# Editing a minibinder against a Sphingobacteriaceae response regulatory protein

The target is a response regulatory domain-containing protein from Sphingobacteriaceae.

Target sequence, possibly a single domain of the protein: MEKKVAVLEDDQDIRELVEFILSEAGFEVISYDRVARFWAGLRKAKPDLFLLDIMLPDGNGLDICKKLRSAQDTANIPIVVMSAAYDDVGSECVGSEFLKKPFNVSDLISRVQRLISEVGKKNR

Starting binder sequence: QPIDLAEATLAELDRLFDEAGGDPEALFARFPSLSKEDLAAFLNKPENAAVFAEPRLRSFLAEVARRRRQ

Backbone model:
Amino acid sequence: MEKKVAVLEDDQDIRELVEFILSEAGFEVISYDRVARFWAGLRKAKPDLFLLDIMLPDGNGLDICKKLRSAQDTANIPIVVMSAAYDDVGSECVGSEFLKKPFNVSDLISRVQRLISEVGKKNR
Amino acid sequence: QPIDLAEATLAELDRLFDEAGGDPEALFARFPSLSKEDLAAFLNKPENAAVFAEPRLRSFLAEVARRRRQ
């Protein structure tokens, strides 16, 4: 079964290119353009990794990260945070990896692959 | 004159967009083979990461991705 990446990104072009890249790398991708849609879809999505933009029209990706970390069902799912405005979000979203825009696509893919693989090892 | 997206540089793509008068459809005509493999090859080059910061080029590539999902 393909590993699933949940992507929260409001820019349609970036969202579609990220979907394309991750799909070509073998991931199932479920994407959301709004925080409200993300929460509404989360329980059914059951993703293996979250890729979150910080700046969203209806919220903040760092607040979402904090909520995901506080919920037992999602606390151990890896999170990658994308931002043009921030270089390091470690103090605000502990245990998450930061990906600065513009990002290298091969770096995105290898980071997603590594993080999902590391969770699999821990859950054995 | 045909251009292979997989071999294009970001600067070449930007220049071609200007030559097309900023018209994405005119730019599509310059790429006789727009496969999803070509798009993936372009995007995976480290020097092309800056395309995500270039709104018109980003929009063009997103449209390529949409057309190749068919």
């Amino acid at each position: 079964m393909e590993k699933k990446v949940a992507v929260l990104e409001d820019d349609q072009d970036i969202r579609e290119l990220v979907e394309f890249i991750l799909s070509e790398a073998g991931f199932e991708v479920i994407s959301y353009d709004r925080v409200a849609r993300f929460w509404a879809g989360l329980r059914k999505a059951k993703p293996d990794l979250f890729l979150l933009d910080i700046m969203l029209p209806d919220g903040n990706g760092l607040d979402i990260c904090k909520k995901l970390r506080s919920a037992q069902d999602t606390a151990n799912i890896p999170i990658v945070v994308m931002s043009a405005a921030y270089d390091d979000v470690g103090s605000e979203c502990v245990g998450s990896e930061f990906l600065k825009k513009p990002f290298n696509v091969s770096d995105l893919i290898s980071r997603v692959q590594r993080l999902i693989s590391e969770v699999g090892k821990k859950n054995r | 004159q045909p251009i292979d997206l997989a071999e294009a540089t970001l600067a070449e793509l930007d220049r071609l967009f200007d030559e097309a008068g900023g018209d994405p459809e005119a730019l599509f005509a310059r790429f006789p083979s727009l496969s999803k493999e070509d798009l993936a090859a372009f995007l995976n080059k480290p020097e092309n990461a800056a395309v995500f910061a270039e709104p018109r080029l980003r929009s063009f590539l997103a449209e390529v991705a949409r057309r190749r999902r068919q």

Every structure and binding effect described here is computed, and nothing has been measured.

## 1. A62Y

The binder edit A62Y is predicted to weaken binding greatly. In the starting design, our first baseline, A62 on helix 5 rests against target D13. With tyrosine there, the binder cannot be placed confidently, which suggests too little room for a large ring. The baseline keeps alanine.

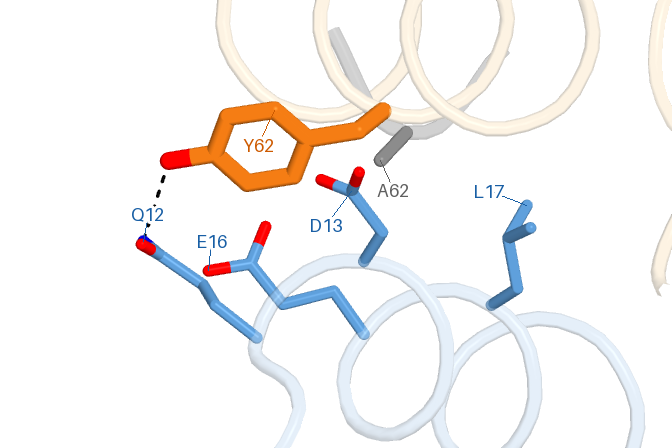
A62Y near target Q12, D13, E16 and L17, with the old side chain gray, the new one orange and target residues blue. Only one of the repeated predictions is pictured each time, with dashes for its possible hydrogen bonds; the text follows the consensus of the predictions, so the two can differ.

## 2. R66Q

With R66Q, predicted binding is essentially unchanged. R66, also on helix 5, lies against target E16 and forms a salt bridge with it, whereas neutral glutamine only grazes it. The charge pair appears dispensable, perhaps because water competes for both partners. The edit is not kept.

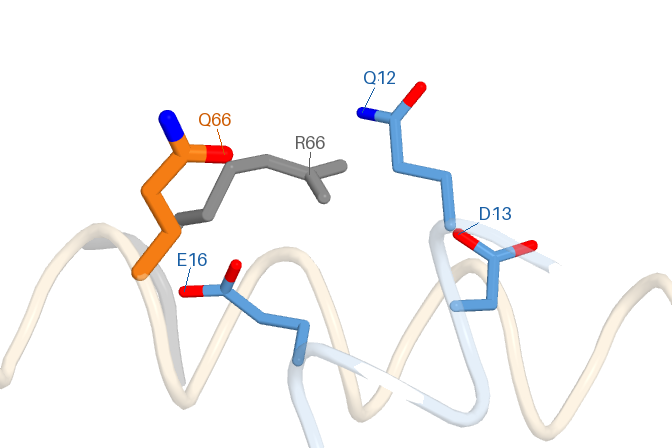
R66Q beside target Q12, D13 and E16.

## 3. L39F and R66A

Together, L39F and R66A rank far worse than the baseline and are dropped. On helix 3, F39 meets target F20 as leucine did, while A66 gives up the salt bridge to target E16. Binder A40 shifts from target F20 to E24, binder R58 loses target I14, and binder A49 gains target N104. Since design 2 tolerates losing the bridge, crowding by F39 is a plausible cause, though neither edit is tested alone.

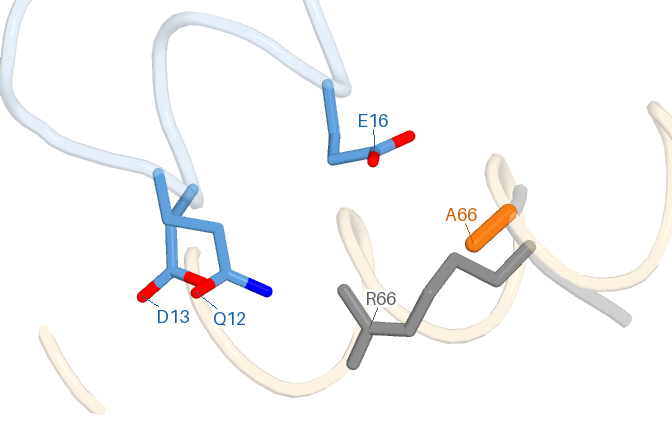
R66A with target Q12, D13 and E16.

## 4. L39N and A40S

The predicted effect of L39N with A40S is strongly negative. Both original helix 3 residues offer nonpolar surface to the ring of target F20, and their polar replacements leave no reliable model of the complex. F20 probably needs some hydrophobic cover, but this pair cannot show which position matters more. The baseline stands.

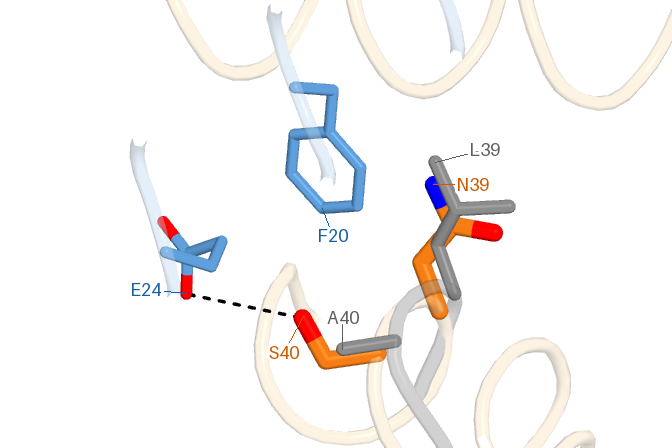
L39N and A40S near target F20 and E24.

## 5. A62V

Predicted binding is reduced by A62V, so alanine stays. Valine extends this helix 5 contact from target D13 to E16 and L17. Binder S59 gains a hydrogen bond to target D13, while binder R66 stops resting against target E16. More contacts need not mean a better fit: taken with A62Y, the result suggests a tight spot that penalizes added bulk.

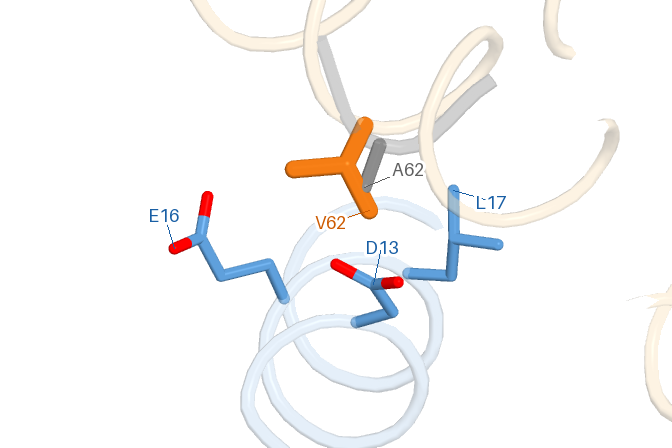
A62V among target D13, E16 and L17.

## 6. K36Q and F52Y

Combining K36Q and F52Y is predicted to be very harmful, and neither is retained. In the baseline, K36 on helix 3 touches target F20 and forms a salt bridge with E24, while F52 on helix 4 sits against target L17, F103 and V105. The edited binder has no dependable placement. Burying a hydroxyl among nonpolar groups could be costly, but the lysine charge disappears at the same time.

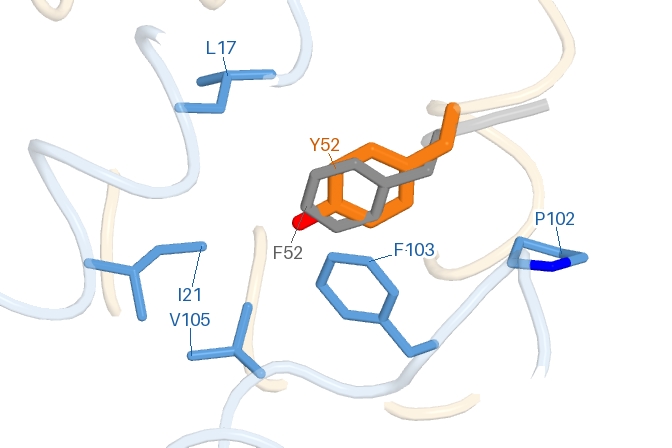
F52Y with target L17, I21, P102, F103 and V105.

## 7. A50N

A50N improves predicted binding and becomes the baseline. This helix 4 position is peripheral: alanine brushes target P102, and asparagine brushes target N104. The larger changes lie elsewhere. Binder A49 now meets target N104 and forms a backbone-to-backbone hydrogen bond with V105, and binder A40 reaches target E24. Meanwhile, binder K36 loses its salt bridge to target E24, and binder R58 loses its bridge to target D11 and its contact with D13. The benefit may therefore come from a reseating of the binder.

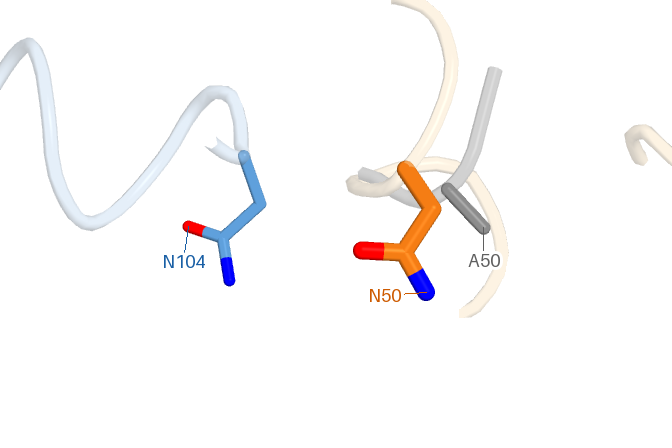
A50N near target N104, with the old binder superimposed on the new pose.

## 8. F52A and A65V

The design carrying F52A and A65V ranks far worse and is discarded. In the new baseline, F52 nestles among target I14, L17, V18, I21 and F103; alanine manages only a faint touch on target P102. On helix 5, V65 keeps alanine's contact with target F20. Vacating the hydrophobic pocket is the likelier explanation, although valine may contribute.

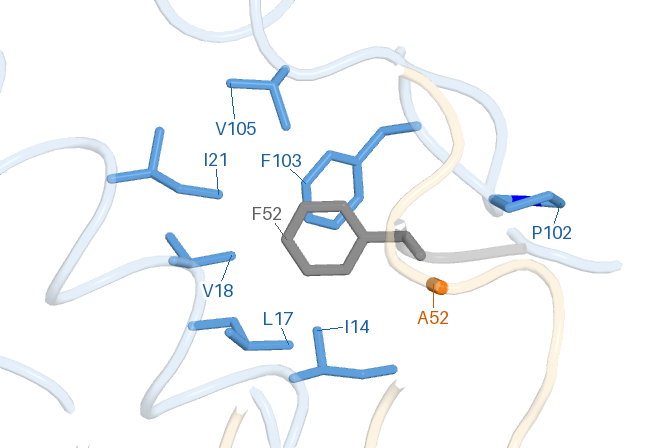
F52A with target I14, L17, V18, I21, P102, F103 and V105.

## 9. A49Q

A49Q is predicted to strengthen binding and joins A50N in the baseline. This helix 4 residue keeps its contact with target N104 and its backbone bond to V105, and adds hydrogen bonds to target S106, including its backbone. The salt bridge from binder K36 to target E24 also returns. Backbone groups at the start of a helix, where S106 lies, often lack partners, so an amide plausibly supplies what a methyl group cannot.

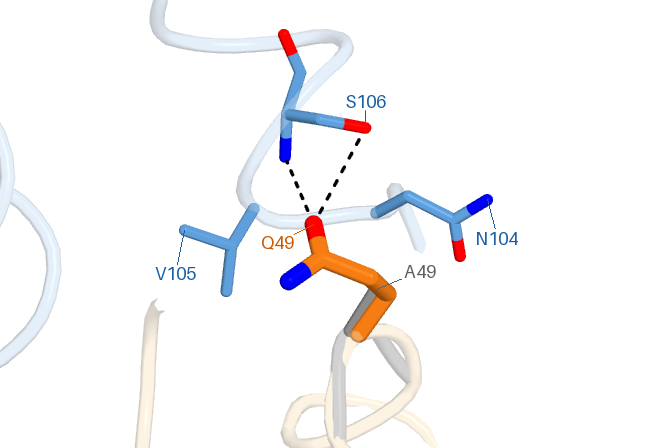
A49Q beside target N104, V105 and S106.

## 10. F52V

With F52V, predicted binding is sharply reduced. Phenylalanine spans target I14, L17, V18, I21, P102 and F103, but valine reaches only F103. Binder L43 and L61 also lose target I21 and L17, respectively, and the salt bridge from binder K36 breaks. This single edit suggests that being hydrophobic is insufficient at position 52: the side chain must also fill the pocket. F52 remains.

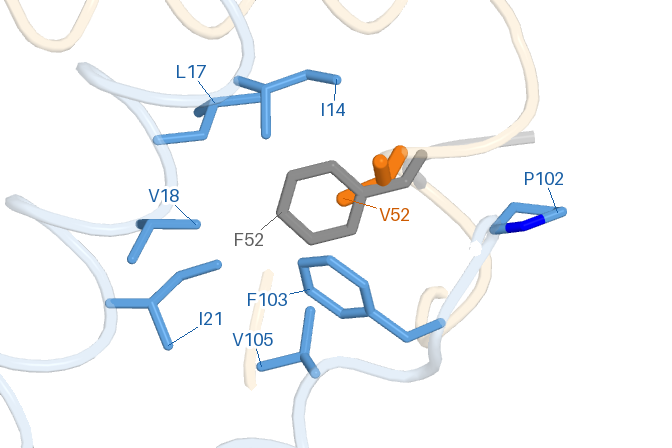
F52V amid target I14, L17, V18, I21, P102, F103 and V105.

## 11. K45R and Q49R

K45R plus Q49R has a large negative predicted effect, leaving the baseline as it is. Binder position 45, in a loop, has no lasting target contact with either side chain. R49 still lies against target N104 but loses the hydrogen bonds to V105 and S106. Arginine may be too long to reproduce that geometry, though an effect of K45R is not excluded.

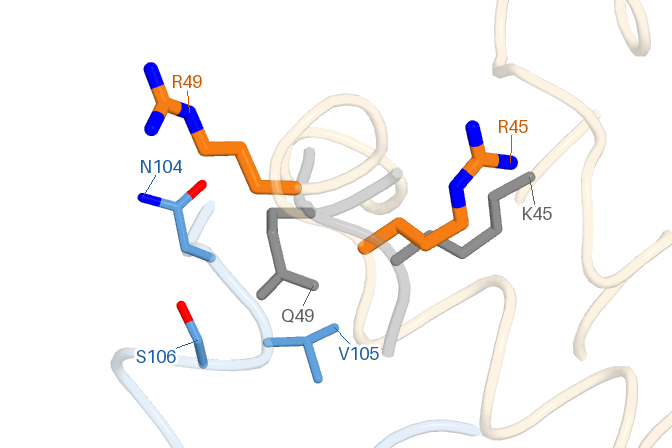
Q49R and K45R, shown with target N104, V105 and S106.

## 12. V51I

V51I is predicted to be harmless, with no clear benefit, and is not adopted. On helix 4, valine hardly reaches target V105, whereas the longer isoleucine contacts both V105 and L17. Binder L43 loses target I21, however, so the gain and loss may cancel.

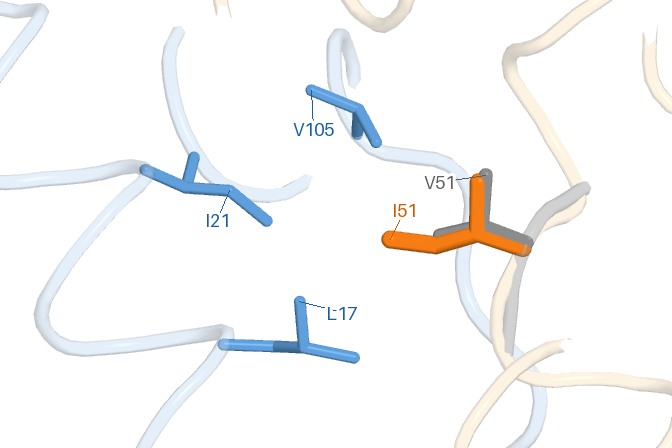
V51I near target L17, I21 and V105.

## 13. A40V

After A40V, the design ranks about level with the baseline, which keeps alanine. Either side chain touches target F20 and E24. Elsewhere, binder V51 gains target V105 as binder L43 loses target I21. Unlike position 62, this helix 3 site seems to have room for a branched residue.

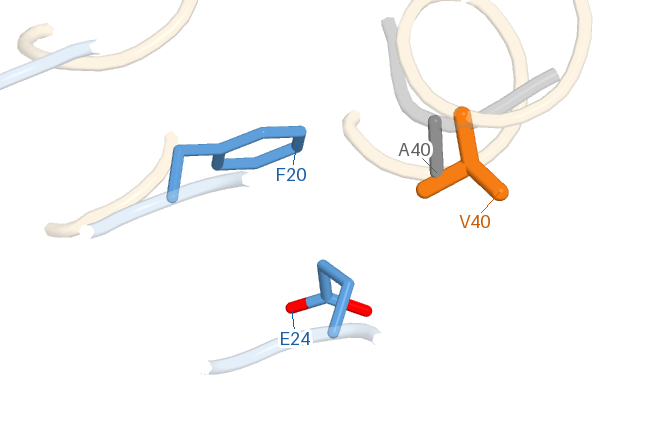
A40V beside target F20 and E24.

## 14. N50E

The predicted effect of N50E is neutral, and asparagine stays. Glutamate, like asparagine, only skims target N104. Binder V51 gains target V105, binder L43 loses target I21, and binder R69 loses a salt bridge to target E19. The gain in design 7 apparently does not require asparagine's particular amide.

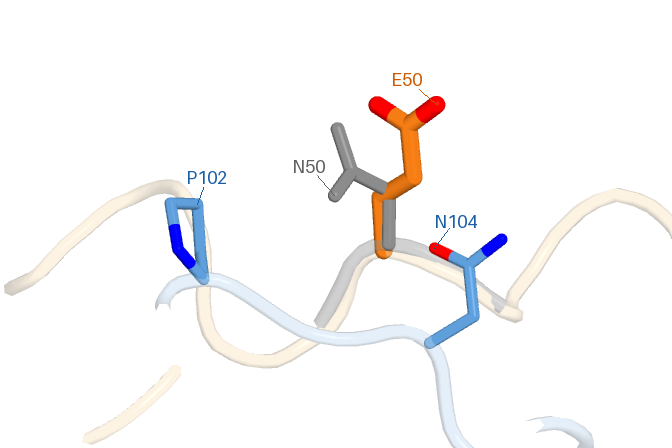
N50E near target P102 and N104.

## 15. K36S

K36S leaves predicted binding about the same and is not carried forward. Serine maintains contact with target F20 but cannot form the salt bridge to E24. That bridge seems to add little here, which points toward F52Y as the more likely problem in design 6.

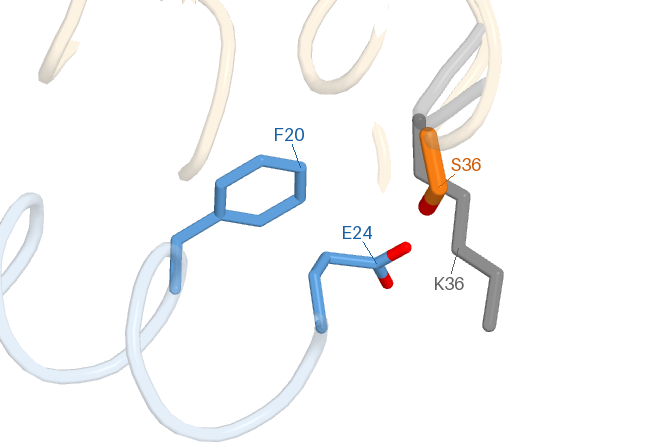
K36S with target F20 and E24.

## 16. K36V and A40N

Paired, K36V and A40N are predicted to make little difference, so the baseline holds. Both new residues touch target F20 and E24, and the salt bridge is again absent. Tolerance of a polar residue at binder position 40 hints that design 4 suffers mainly from losing L39.

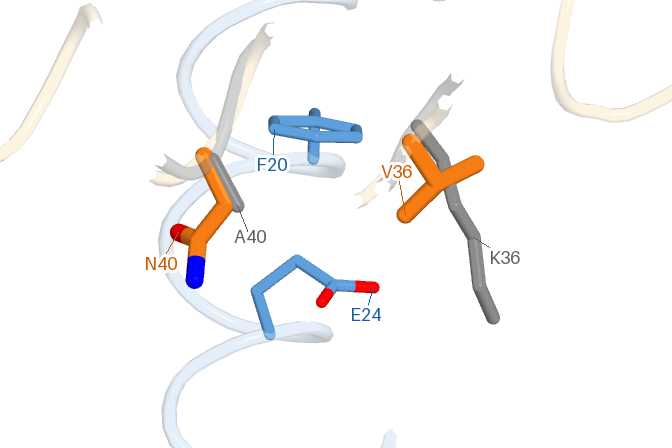
K36V and A40N next to target F20 and E24.

## 17. L61F

L61F is predicted to weaken binding substantially, and leucine is retained. Both residues contact target L17 from helix 5. Binder Q49 gains a hydrogen bond to the backbone of target V105, and binder K36 loses its apparently dispensable bridge to target E24. These contacts do not explain so large a drop; the rigid ring may simply fit less well.

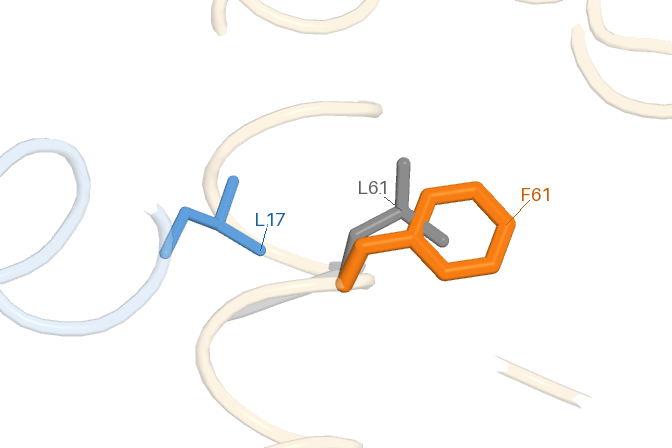
L61F against target L17.

## 18. E54H and R68Q

E54H with R68Q is predicted to be helpful, and both enter the baseline. Neither binder position 54, in a loop, nor 68, on helix 5, holds a consistent target contact before or after, so contacts offer no explanation. An indirect effect on shape or charge distribution is possible, and the gain cannot be assigned to either edit.

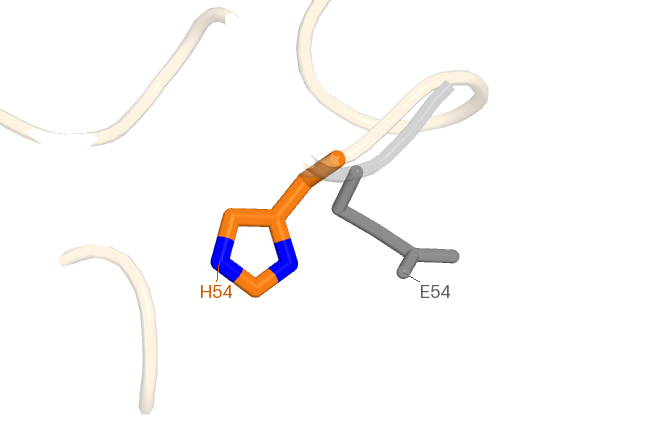
E54H, with no target residue near enough to be drawn.

## 19. Q49S and L61M

With Q49S and L61M, the design ranks worse, and both are set aside. S49 preserves glutamine's interactions with target N104, V105 and S106 and adds a hydrogen bond to the V105 backbone. M61 still meets target L17, and binder F52 gains target V105. Nothing in these contacts accounts for the decline. Methionine's flexibility might carry a cost, but the edits are not separated.

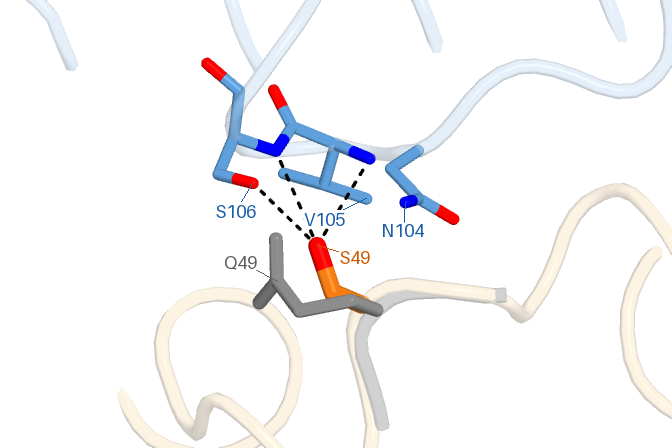
Q49S beside target N104, V105 and S106.

## The resulting binder

Design 18 is the best overall, carrying A49Q, A50N, E54H and R68Q. It ranks far better than the start, and its interface is predicted with confidence.

Final binder sequence: QPIDLAEATLAELDRLFDEAGGDPEALFARFPSLSKEDLAAFLNKPENQNVFAHPRLRSFLAEVARRQRQ

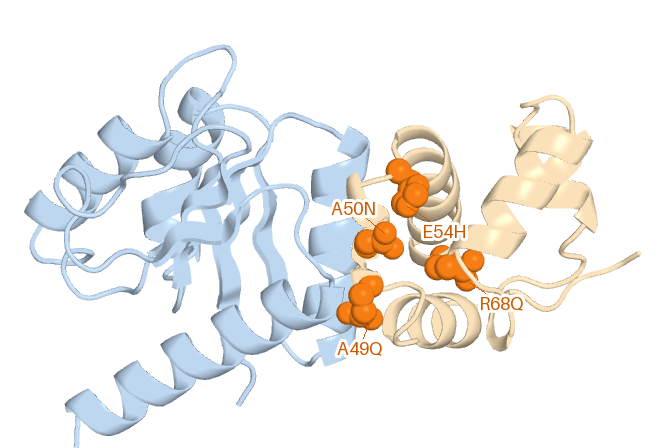
The final complex, with the target pale blue, the binder pale orange and side chains that differ from the start as orange spheres.

## What this target wants from a binder

The predictions favor a closely fitted hydrophobic center. Binder F52 fills the pocket formed by target I14, L17, V18, I21 and F103, and leucine at binder position 61 covers target L17. Binder L39, L43 and A65 provide nonpolar surface around target F20. Binder position 62, close against target D13 and L17, does best as a small alanine.

Beside this center, the models favor glutamine at binder position 49, hydrogen bonding to target V105 through its backbone and to S106 through its side chain. At neighboring position 50, asparagine ranks above alanine, and glutamate serves about equally. Binder H54 and Q68 are favored as a pair, for reasons that remain unclear.

Binder positions 36, 40, 51 and 66 tolerate some variation, and the salt bridges from K36 and R66 each appear optional. The predictions argue against shrinking F52, enlarging A62 or placing phenylalanine at 61. Less directly, because the evidence comes from paired edits, they also discourage tyrosine at 52, arginine at 49, and asparagine or phenylalanine at 39.